The target is a head decoration protein, with this sequence: MINAINCIYTDATLRIATKGTVKAGTVLGEITAANVLAPYKSDAEDGSEIPSYILVNDVENTTDSSLDVQNVRVIACGQVDGDALVFAKSGDTVDVIKTTLKNNGILVMNVQKGIGD

Its binding site combines loops rich in acidic side chains, a glutamate on a strand, and a helix with both hydrophobic and polar residues.

The starting design is a three-helix minibinder of 71 residues: SNPAEALIRSIRESFAQAPPGDPEALIEVLRNHRKEYKALKKAGKLSDSDKSDILNAMNEVQKEAKRLRSQ

Computed backbone of the complex, before any changes:
């Protein structure tokens, strides 16, 4: 569940590379050459290694190939619960990306185990 | 200077030298530095603070490229 307040939402195209569901709360980046969003992964090389949006609703690719899903609602600015964030790549953490999200207008709140952050 | 500081300096210098108003030049800056960033991560040379600082530098280039595309 996304716990978000004071949010500005926008619609974007989300590329889902394989069959499956990208869950609400997933951190997203932009594939810069294609001007579409994809799940943030720290090891990406296409621009989606730079986090910039949060997914609002579950989005499914039901096909056996890459699918660009149009009109996907995302958080562009706002305050989000860090515990509600979802990472597509195992081992990725909020601590590495929270300052970049803040510089994109998304303040991460209630980060687990942090004091003074 | 350490590898993270060198990469950040290279990103910022390349950003400053890119032709004004050219989003494709900025995308090329990102492409060139993304490979080095991944190599440094794989080599185990970056702390979490280093990764955050490099991401911030790349994010500034990406934001400008995005701004120019939307004009």
């Amino acid at each position: 569940m996304i716990n978000a307040i004071n949010c500005i939402y926008t619609d974007a195209t989300l590329r889902i590379a394989t069959k499956g569901t990208v869950k609400a709360g997933t951190v997203l980046g932009e594939i810069t050459a294609a001007n579409v969003l994809a799940p943030y992964k720290s090891d990406a090389e296409d621009g989606s290694e730079i986090p910039s949006y949060i997914l609002v609703n579950d989005v499914e690719n039901t096909t056996d190939s890459s699918l660009d899903v149009q009109n996907v609602r995302v958080i562009a600015c706002g305050q989000v619960d860090g515990d509600a964030l979802v990472f597509a790549k195992s081992g990725d953490t909020v601590d590495v990306i929270k300052t970049t999200l803040k510089n994109n207008g998304i303040l991460v709140m209630n980060v687990q185990k942090g004091i003074g952050d | 200077s350490n590898p993270a500081e060198a990469l950040i300096r290279s990103i910022r210098e390349s950003f400053a030298q890119a032709p004004p108003g050219d989003p494709e030049a900025l995308i090329e800056v990102l492409r060139n530095h993304r490979k080095e960033y991944k190599a440094l991560k794989k080599a185990g040379k970056l702390s979490d603070s280093d990764k955050s600082d490099i991401l911030n530098a790349m994010n500034e280039v990406q934001k400008e490229a995005k701004r120019l595309r939307s004009q």

Binder helix 2 faces target Ser42, Glu45 and Glu49. Binder helix 3 runs from target Val96 across Ile50 to Glu30 and Thr32. All structures and outcomes here are a model's predictions, plausible but untested by experiment.

Each trial mutates the incumbent, the best design so far, and is compared with it. Residues belong to the binder unless identified as the target's.

## Trial 1: Positions 30 and 62

What happens on changing leucine 30 to methionine and glutamine 62 to glutamate?

The pair is predicted to impair binding. Gln62 rests against target Thr32 and Ile50, whereas Glu62 keeps only the latter contact and brings a negative charge near target Glu30. Repulsion is a likely cost. Position 30 stays peripheral, and Lys66 loses its hydrogen bond to target Tyr53.

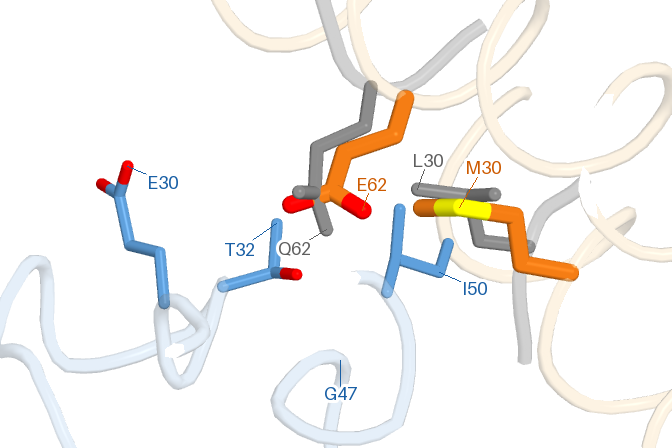
Glutamine 62 to glutamate and leucine 30 to methionine, with old side chains gray, new ones orange, and target Glu30, Thr32 and Ile50 blue. These views use one predicted model apiece and draw its polar contacts as dashes; a bond that most other predictions lack is treated as absent in the text.

## Trial 2: Positions 55 and 60

How does the design fare with leucine 55 to lysine and glutamate 60 to threonine?

These mutations are expected to hurt badly, and the binder can no longer be placed reliably. In the incumbent, Leu55 lies against target Ile50, while Glu60 only grazes target Asn103. Putting a charge into a hydrophobic contact is the likelier problem.

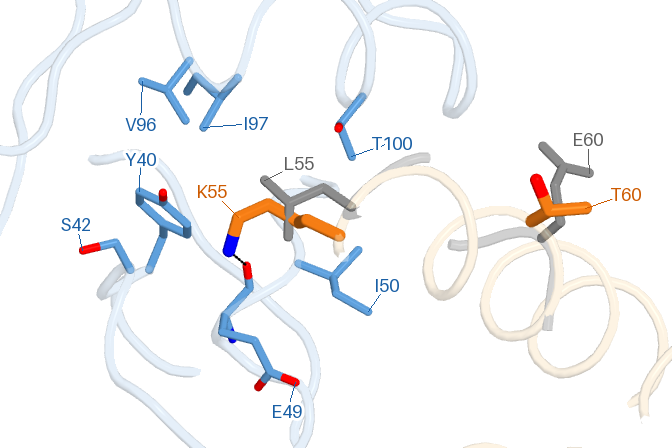
Leucine 55 to lysine and glutamate 60 to threonine, with target Ile50, Val96, Ile97 and Thr100.

## Trial 3: Positions 30 and 62

What if leucine 30 to phenylalanine accompanies glutamine 62 to glutamate?

Binding is predicted to be severely impaired, with no dependable model of the complex. Only position 30 differs from trial 1, so phenylalanine fares worse than methionine alongside Glu62. Leu30 just brushes target Thr32 and Ile50, and a rigid ring may not fit there.

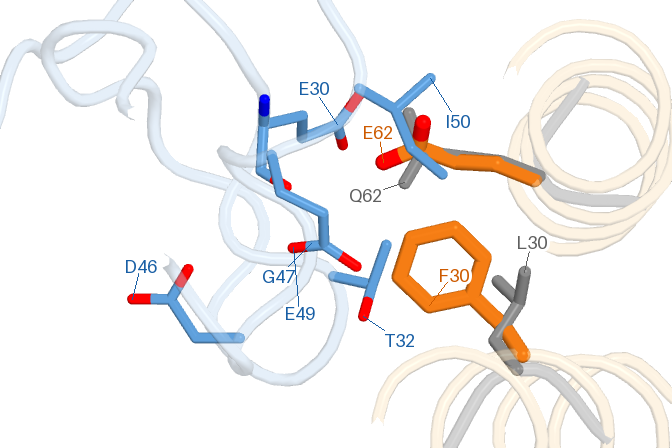
Glutamine 62 to glutamate and leucine 30 to phenylalanine, overlaid on the incumbent's pose near target Glu30, Thr32 and Ile50.

## Trial 4: Positions 51 and 59

What follows from lysine 51 to aspartate and asparagine 59 to arginine?

Together they are expected to hurt. Position 51 still meets target Val96. Arg59 keeps the hydrogen bond to target Asn104 and adds a salt bridge to target Glu30, but gives up packing against target Thr100. Lys63 and Arg69 also lose hydrogen bonds to the target backbone, and these losses may outweigh the contacts gained here and elsewhere.

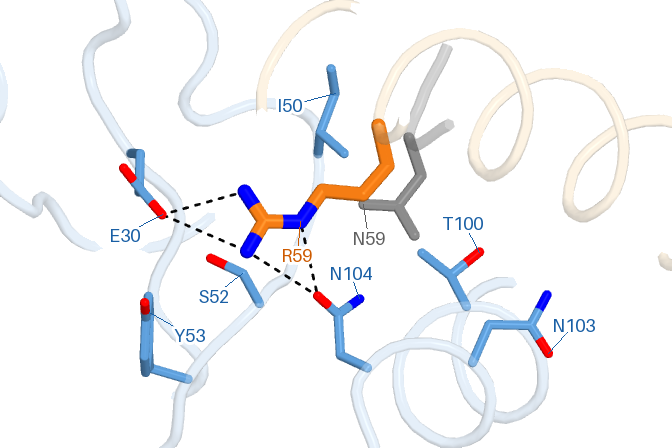
Asparagine 59 to arginine, with target Glu30, Ile50, Thr100 and Asn104.

## Trial 5: Positions 38 and 41

What is the effect of lysine 38 to phenylalanine with lysine 41 to alanine?

The combination is predicted to impair binding greatly, leaving the binder's placement uncertain. Lys38 forms a salt bridge with target Glu45, and Lys41 hydrogen-bonds to the backbone of target Ser42. Neither nonpolar replacement can do this, which probably loosens the hold on the acidic loop.

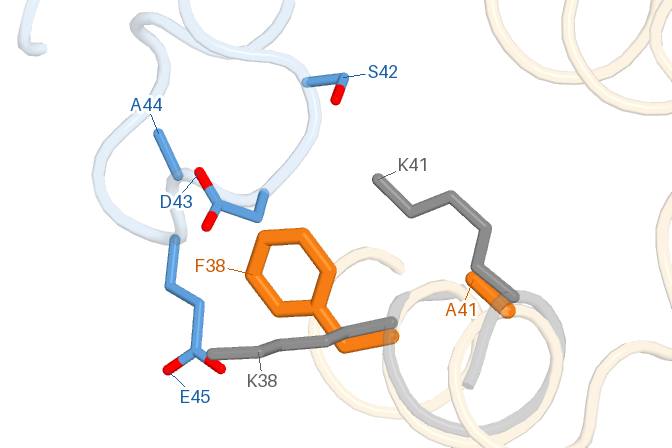
Lysine 38 to phenylalanine and lysine 41 to alanine, overlaid on the incumbent's pose beside target Ser42 and Glu45.

## Trial 6: Positions 59 and 69

Do asparagine 59 to serine and arginine 69 to glutamine help or hurt?

They are expected to hurt. Both positions keep their hydrogen bonds, to target Asn104 and Thr32 respectively. However, the smaller Ser59 no longer packs against target Ile50 and Thr100, and Leu55 also loses that isoleucine. Reduced packing may matter more than the bond Gln62 gains to target Gly47.

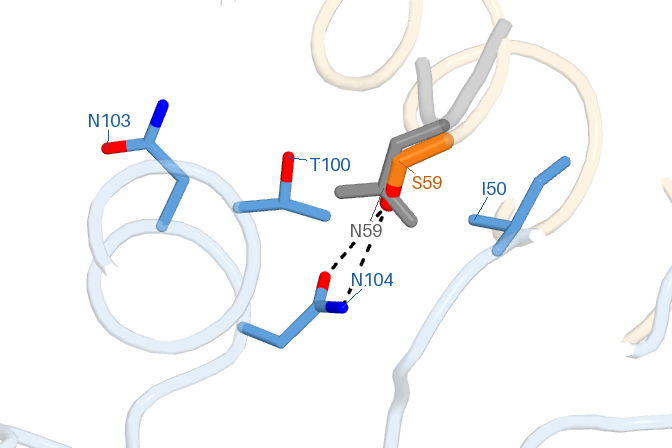
Asparagine 59 to serine, with target Ile50, Thr100 and Asn104.

## Trial 7: Positions 52 and 62

What comes of serine 52 to asparagine and glutamine 62 to tryptophan?

A large impairment of binding is predicted. Asn52 gains packing against target Val96 and a backbone hydrogen bond to target Asp95. Trp62 keeps glutamine's contacts and adds target Glu30, while Lys66 loses its bond to target Tyr53. The contacts do not explain so large a setback.

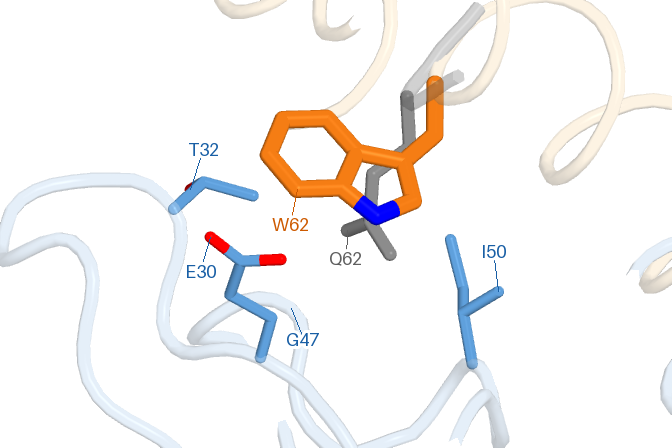
Glutamine 62 to tryptophan, with target Glu30, Thr32 and Ile50.

## Trial 8: Positions 27 and 62

How does the design respond to isoleucine 27 to glutamate and glutamine 62 to histidine?

The pair is predicted to improve binding, and both mutations enter the incumbent. Ile27 only grazes target Thr32, but Glu27 rests against it and target Ala33. His62 keeps glutamine's packing, extends it to target Glu30 and Gly47, and hydrogen-bonds to target Thr32 and the backbone of target Glu30. Lys66 trades its bond to target Tyr53 for bonds to the backbone of target Ile31 and Thr32, while Arg69 loses its backbone bond. A compact polar ring seems to suit this partly polar surface, though either mutation could supply the gain.

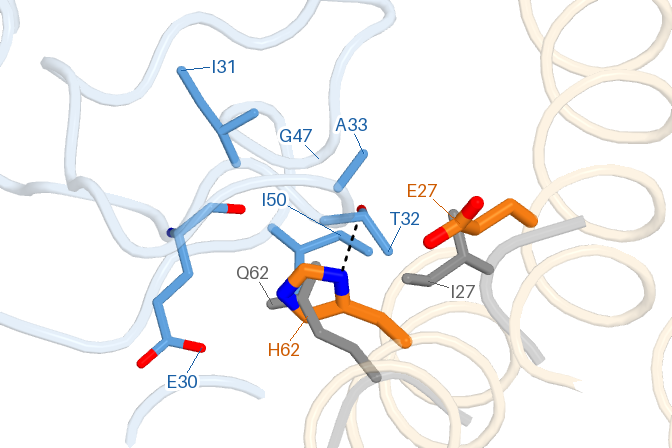
Glutamine 62 to histidine and isoleucine 27 to glutamate, with target Glu30, Thr32, Ala33 and Ile50.

## Trial 9: Positions 38 and 41

What do lysine 38 to glutamate and lysine 41 to glycine do?

They are predicted to impair binding. The salt bridge to target Glu45 and the hydrogen bond to target Ser42 disappear, and neither new residue makes a lasting contact. As in trial 5, the acidic loop appears to favor positive partners.

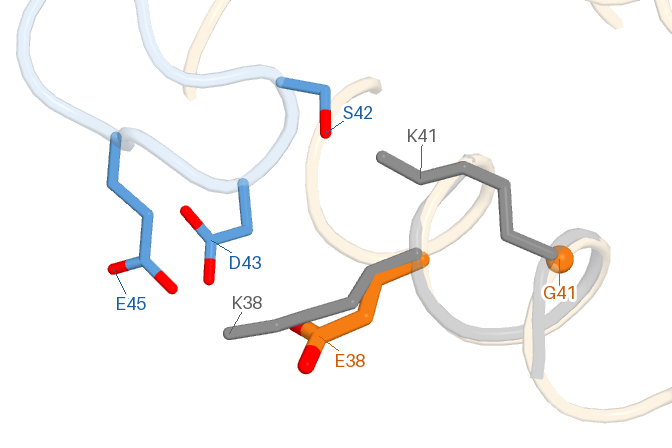
Lysine 38 to glutamate and lysine 41 to glycine, with target Ser42, Asp43 and Glu45.

## Trial 10: Positions 2 and 37

What happens with asparagine 2 to leucine and tyrosine 37 to arginine?

This pair is expected to help, and both mutations are carried forward. Tyr37 has no stable target contact, whereas Arg37 hydrogen-bonds to the backbone of target Ser42. Met58 also takes over packing against target Glu49 from Arg34. Position 2, on helix 1, stays out of the interface, so another positive donor beside the acidic loop is the likelier explanation, although it is not tested alone.

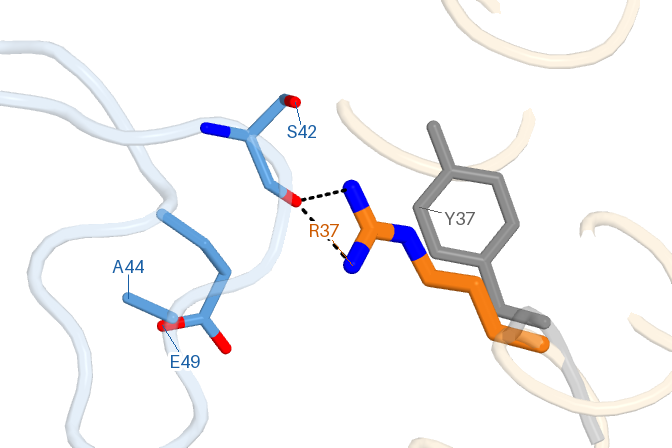
Tyrosine 37 to arginine, with target Ser42, Ala44 and Glu49.

## Trial 11: Positions 48 and 52

Where do aspartate 48 to isoleucine and serine 52 to tyrosine lead?

They are expected to hurt considerably. Tyr52 exchanges serine's backbone bond to target Val96 for packing there and a hydrogen bond to target Thr99. Positions 48 and 51 both lose target Val96, and Arg34 loses its bond to the backbone of target Glu45, though helix 2 gains other contacts. The larger side chain at 52 may disturb how helix 3 sits.

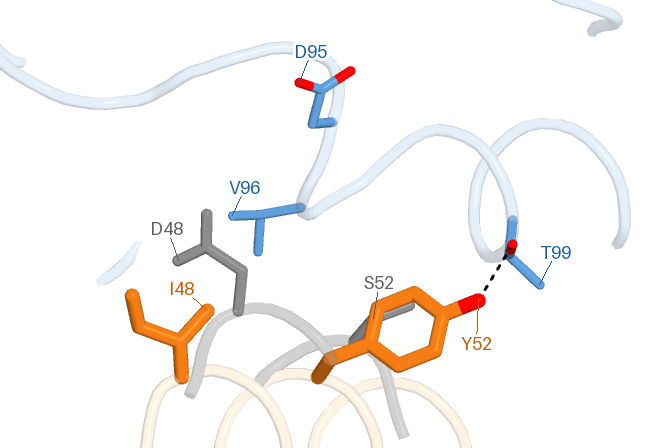
Serine 52 to tyrosine and aspartate 48 to isoleucine, with target Asp95, Val96 and Thr99.

## Trial 12: Positions 20 and 27

How do proline 20 to serine and glutamate 27 to valine compare with the incumbent?

The prediction is that they impair binding. Val27 meets target Thr32 as Glu27 does, and loop position 20 remains outside the interface. The contacts leave this result unexplained.

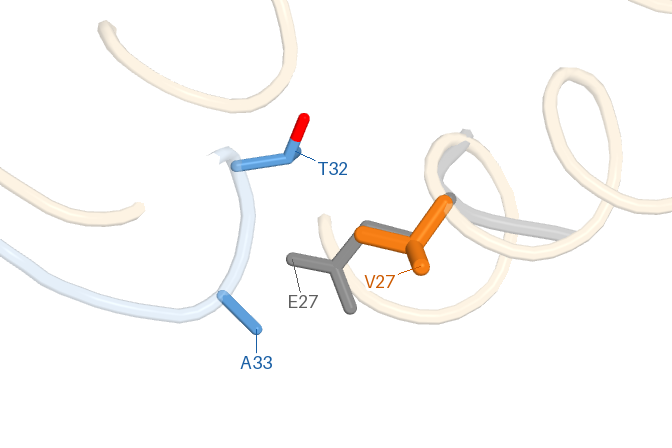
Glutamate 27 to valine, with target Thr32 and Ala33.

## Trial 13: Positions 34 and 59

What results from arginine 34 to glutamate and asparagine 59 to valine?

These mutations are predicted to impair binding sharply, and no trustworthy arrangement emerges. Arg34 lies against target Glu45 and Asp46 and forms a salt bridge with target Glu49, so glutamate would probably be repelled. Valine also cannot reproduce the hydrogen bond from Asn59 to target Asn104.

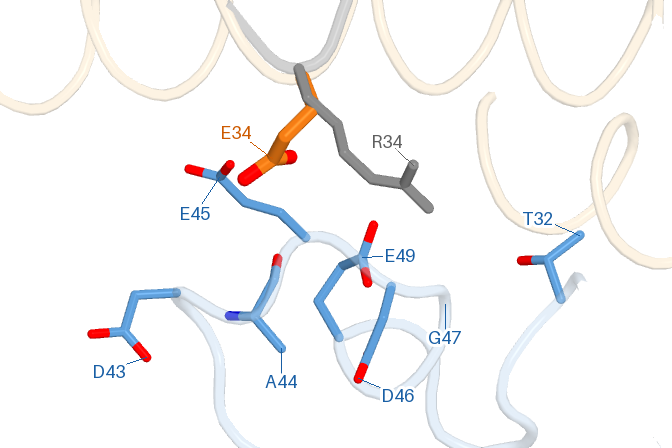
Arginine 34 to glutamate, overlaid on the incumbent's pose near target Glu45, Asp46 and Glu49.

## Trial 14: Positions 34 and 65

What about arginine 34 to tyrosine with alanine 65 to leucine?

The pair is expected to hurt severely, and the modelled complex becomes unreliable. Tyrosine lacks the charge that pairs Arg34 with target Glu49. Leucine adds bulk where Ala65 skims target Thr32, so lost attraction and crowding are both possible causes.

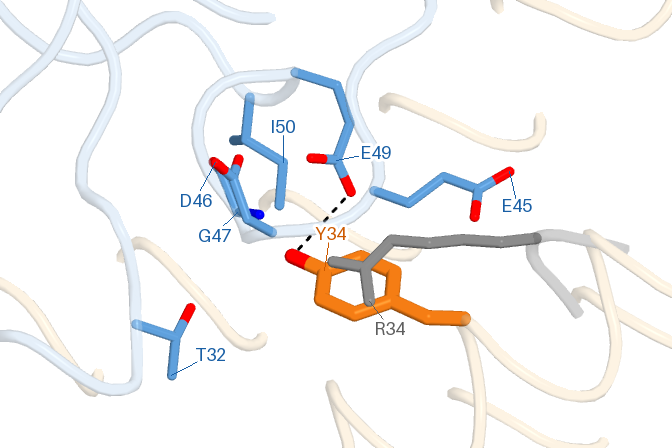
Arginine 34 to tyrosine, with target Glu45, Asp46 and Glu49.

## Trial 15: Positions 41 and 65

How does the binder take lysine 41 to histidine and alanine 65 to proline?

Binding is predicted to be greatly impaired. His41 only brushes target Ser42, losing lysine's hydrogen bond. Pro65 has no lasting target contact, and nearby His62 loses its bond to target Glu30 and its packing against target Thr32 and Gly47. Proline cannot donate a helical backbone hydrogen bond and may distort helix 3.

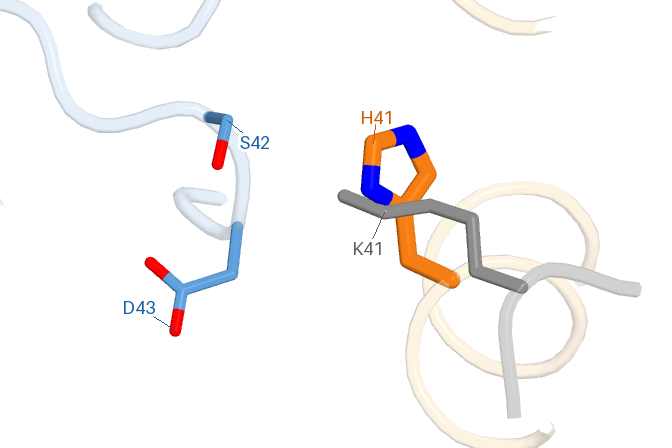
Lysine 41 to histidine, with target Ser42 and Asp43.

## Trial 16: Positions 48 and 66

What is the outcome of aspartate 48 to valine and lysine 66 to asparagine?

They are expected to hurt badly, leaving the binder without a convincing placement. Lys66 donates hydrogen bonds to the backbone of target Ile31, Thr32 and Ala34, which the shorter, neutral asparagine may not reach. Replacing Asp48 beside target Val96 could also contribute.

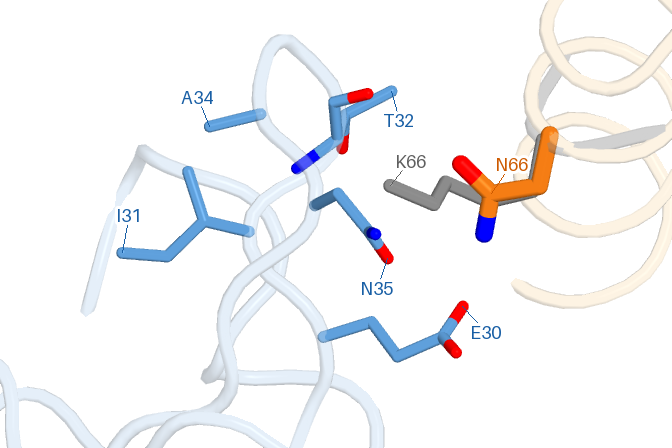
Lysine 66 to asparagine, overlaid on the incumbent's pose near target Glu30, Ile31, Thr32 and Ala34.

## Trial 17: Positions 56 and 66

What changes with asparagine 56 to alanine and lysine 66 to arginine?

Binding is predicted to improve, and this variant becomes the incumbent. Arg66 loses the backbone bond to target Ile31, keeps those to target Thr32 and Ala34, and adds a salt bridge with target Glu30. Ala56 gives up asparagine's hydrogen bonds to target Thr100. Arginine's broad charged end may suit an acid beside backbone carbonyls, and alanine may steady the helix, but their effects are not separated.

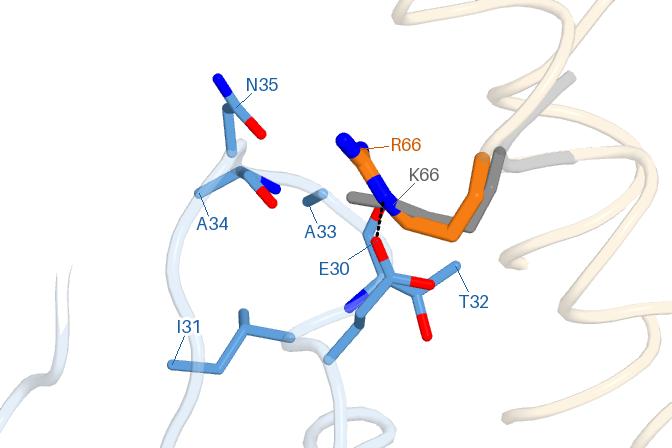
Lysine 66 to arginine, with target Glu30, Thr32 and Ala34.

## Trial 18: Positions 36 and 69

Do glutamate 36 to isoleucine and arginine 69 to glutamine make a difference?

They are predicted to impair binding heavily, with no reliable complex. Glu36 has no persistent target contact, and Arg69 simply rests against target Ala33, so the contacts do not account for the size of the effect.

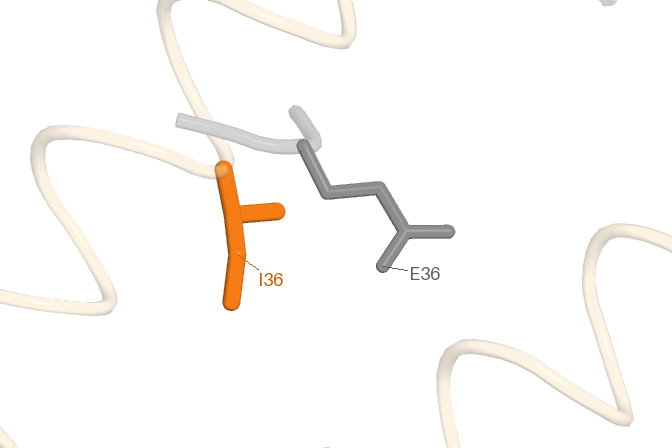
Glutamate 36 to isoleucine, overlaid on the incumbent's pose, with no target residue close enough to draw.

## Trial 19: Positions 41 and 65

What follows from lysine 41 to isoleucine and alanine 65 to glycine?

The mutations are expected to hurt greatly. The binder shifts, so position 41 grazes target Tyr53 instead of Ser42, and position 65 loses its light contact with target Thr32. Glu27 leaves target Ala33, Leu55 leaves target Ile50, and Arg34 loses its backbone bond to target Glu45. A lost charge or a more flexible helix could underlie the shift.

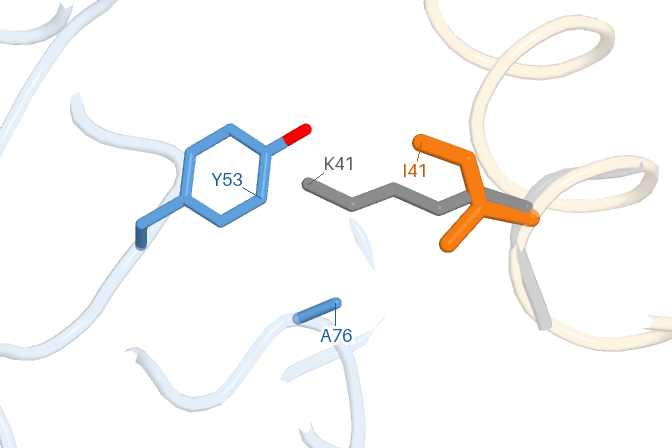
Lysine 41 to isoleucine, with the old binder overlaid on the new pose near target Tyr53 and Ala76.

## What the target wants

The best design is the one from trial 17: SLPAEALIRSIRESFAQAPPGDPEALEEVLRNHRKERKALKKAGKLSDSDKSDILAAMNEVHKEARRLRSQ

It carries asparagine 2 to leucine, isoleucine 27 to glutamate, tyrosine 37 to arginine, asparagine 56 to alanine, glutamine 62 to histidine and lysine 66 to arginine. Together these are predicted to improve binding greatly over the start, with a confidently modelled interface.

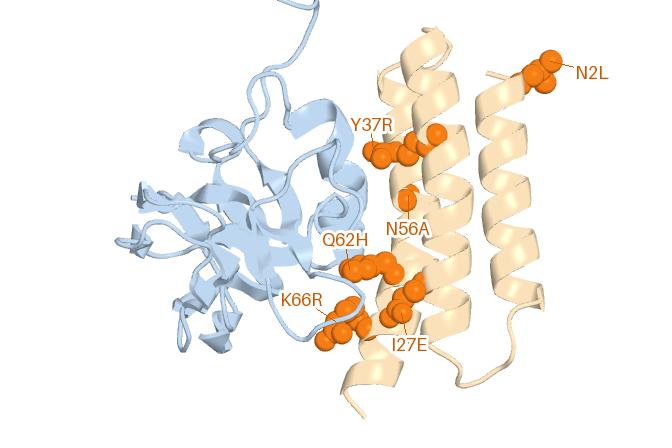
The final complex, with the target pale blue, the binder pale orange, and side chains that differ from the start as orange spheres.

On helix 2, the predictions favor long, positive side chains toward the target's acidic loop. Arg34 engages target Glu45 and Glu49, Arg37 reaches target Ser42, and the lysines at 38 and 41 appear worth keeping. Further along the interface, Glu27 covers target Thr32 and Ala33.

On helix 3, they favor close packing around target Ile50 from hydrophobic Leu55 and from Asn59 and His62, medium-sized polar residues that also form hydrogen bonds. Arg66 supplies charge and reach at target Glu30 and the neighboring backbone. Small, polar Asp48 and Ser52 meet target Val96 at one end, and Arg69 meets target Ala33 at the other.

The predictions disfavor negative charge at 34, 38 or 62, a lysine at 55, bulky aromatics at 30, 52 or 62, branched hydrophobic residues at 48, and replacement of Ala65. Because the mutations come in pairs, these preferences for individual positions remain inferences.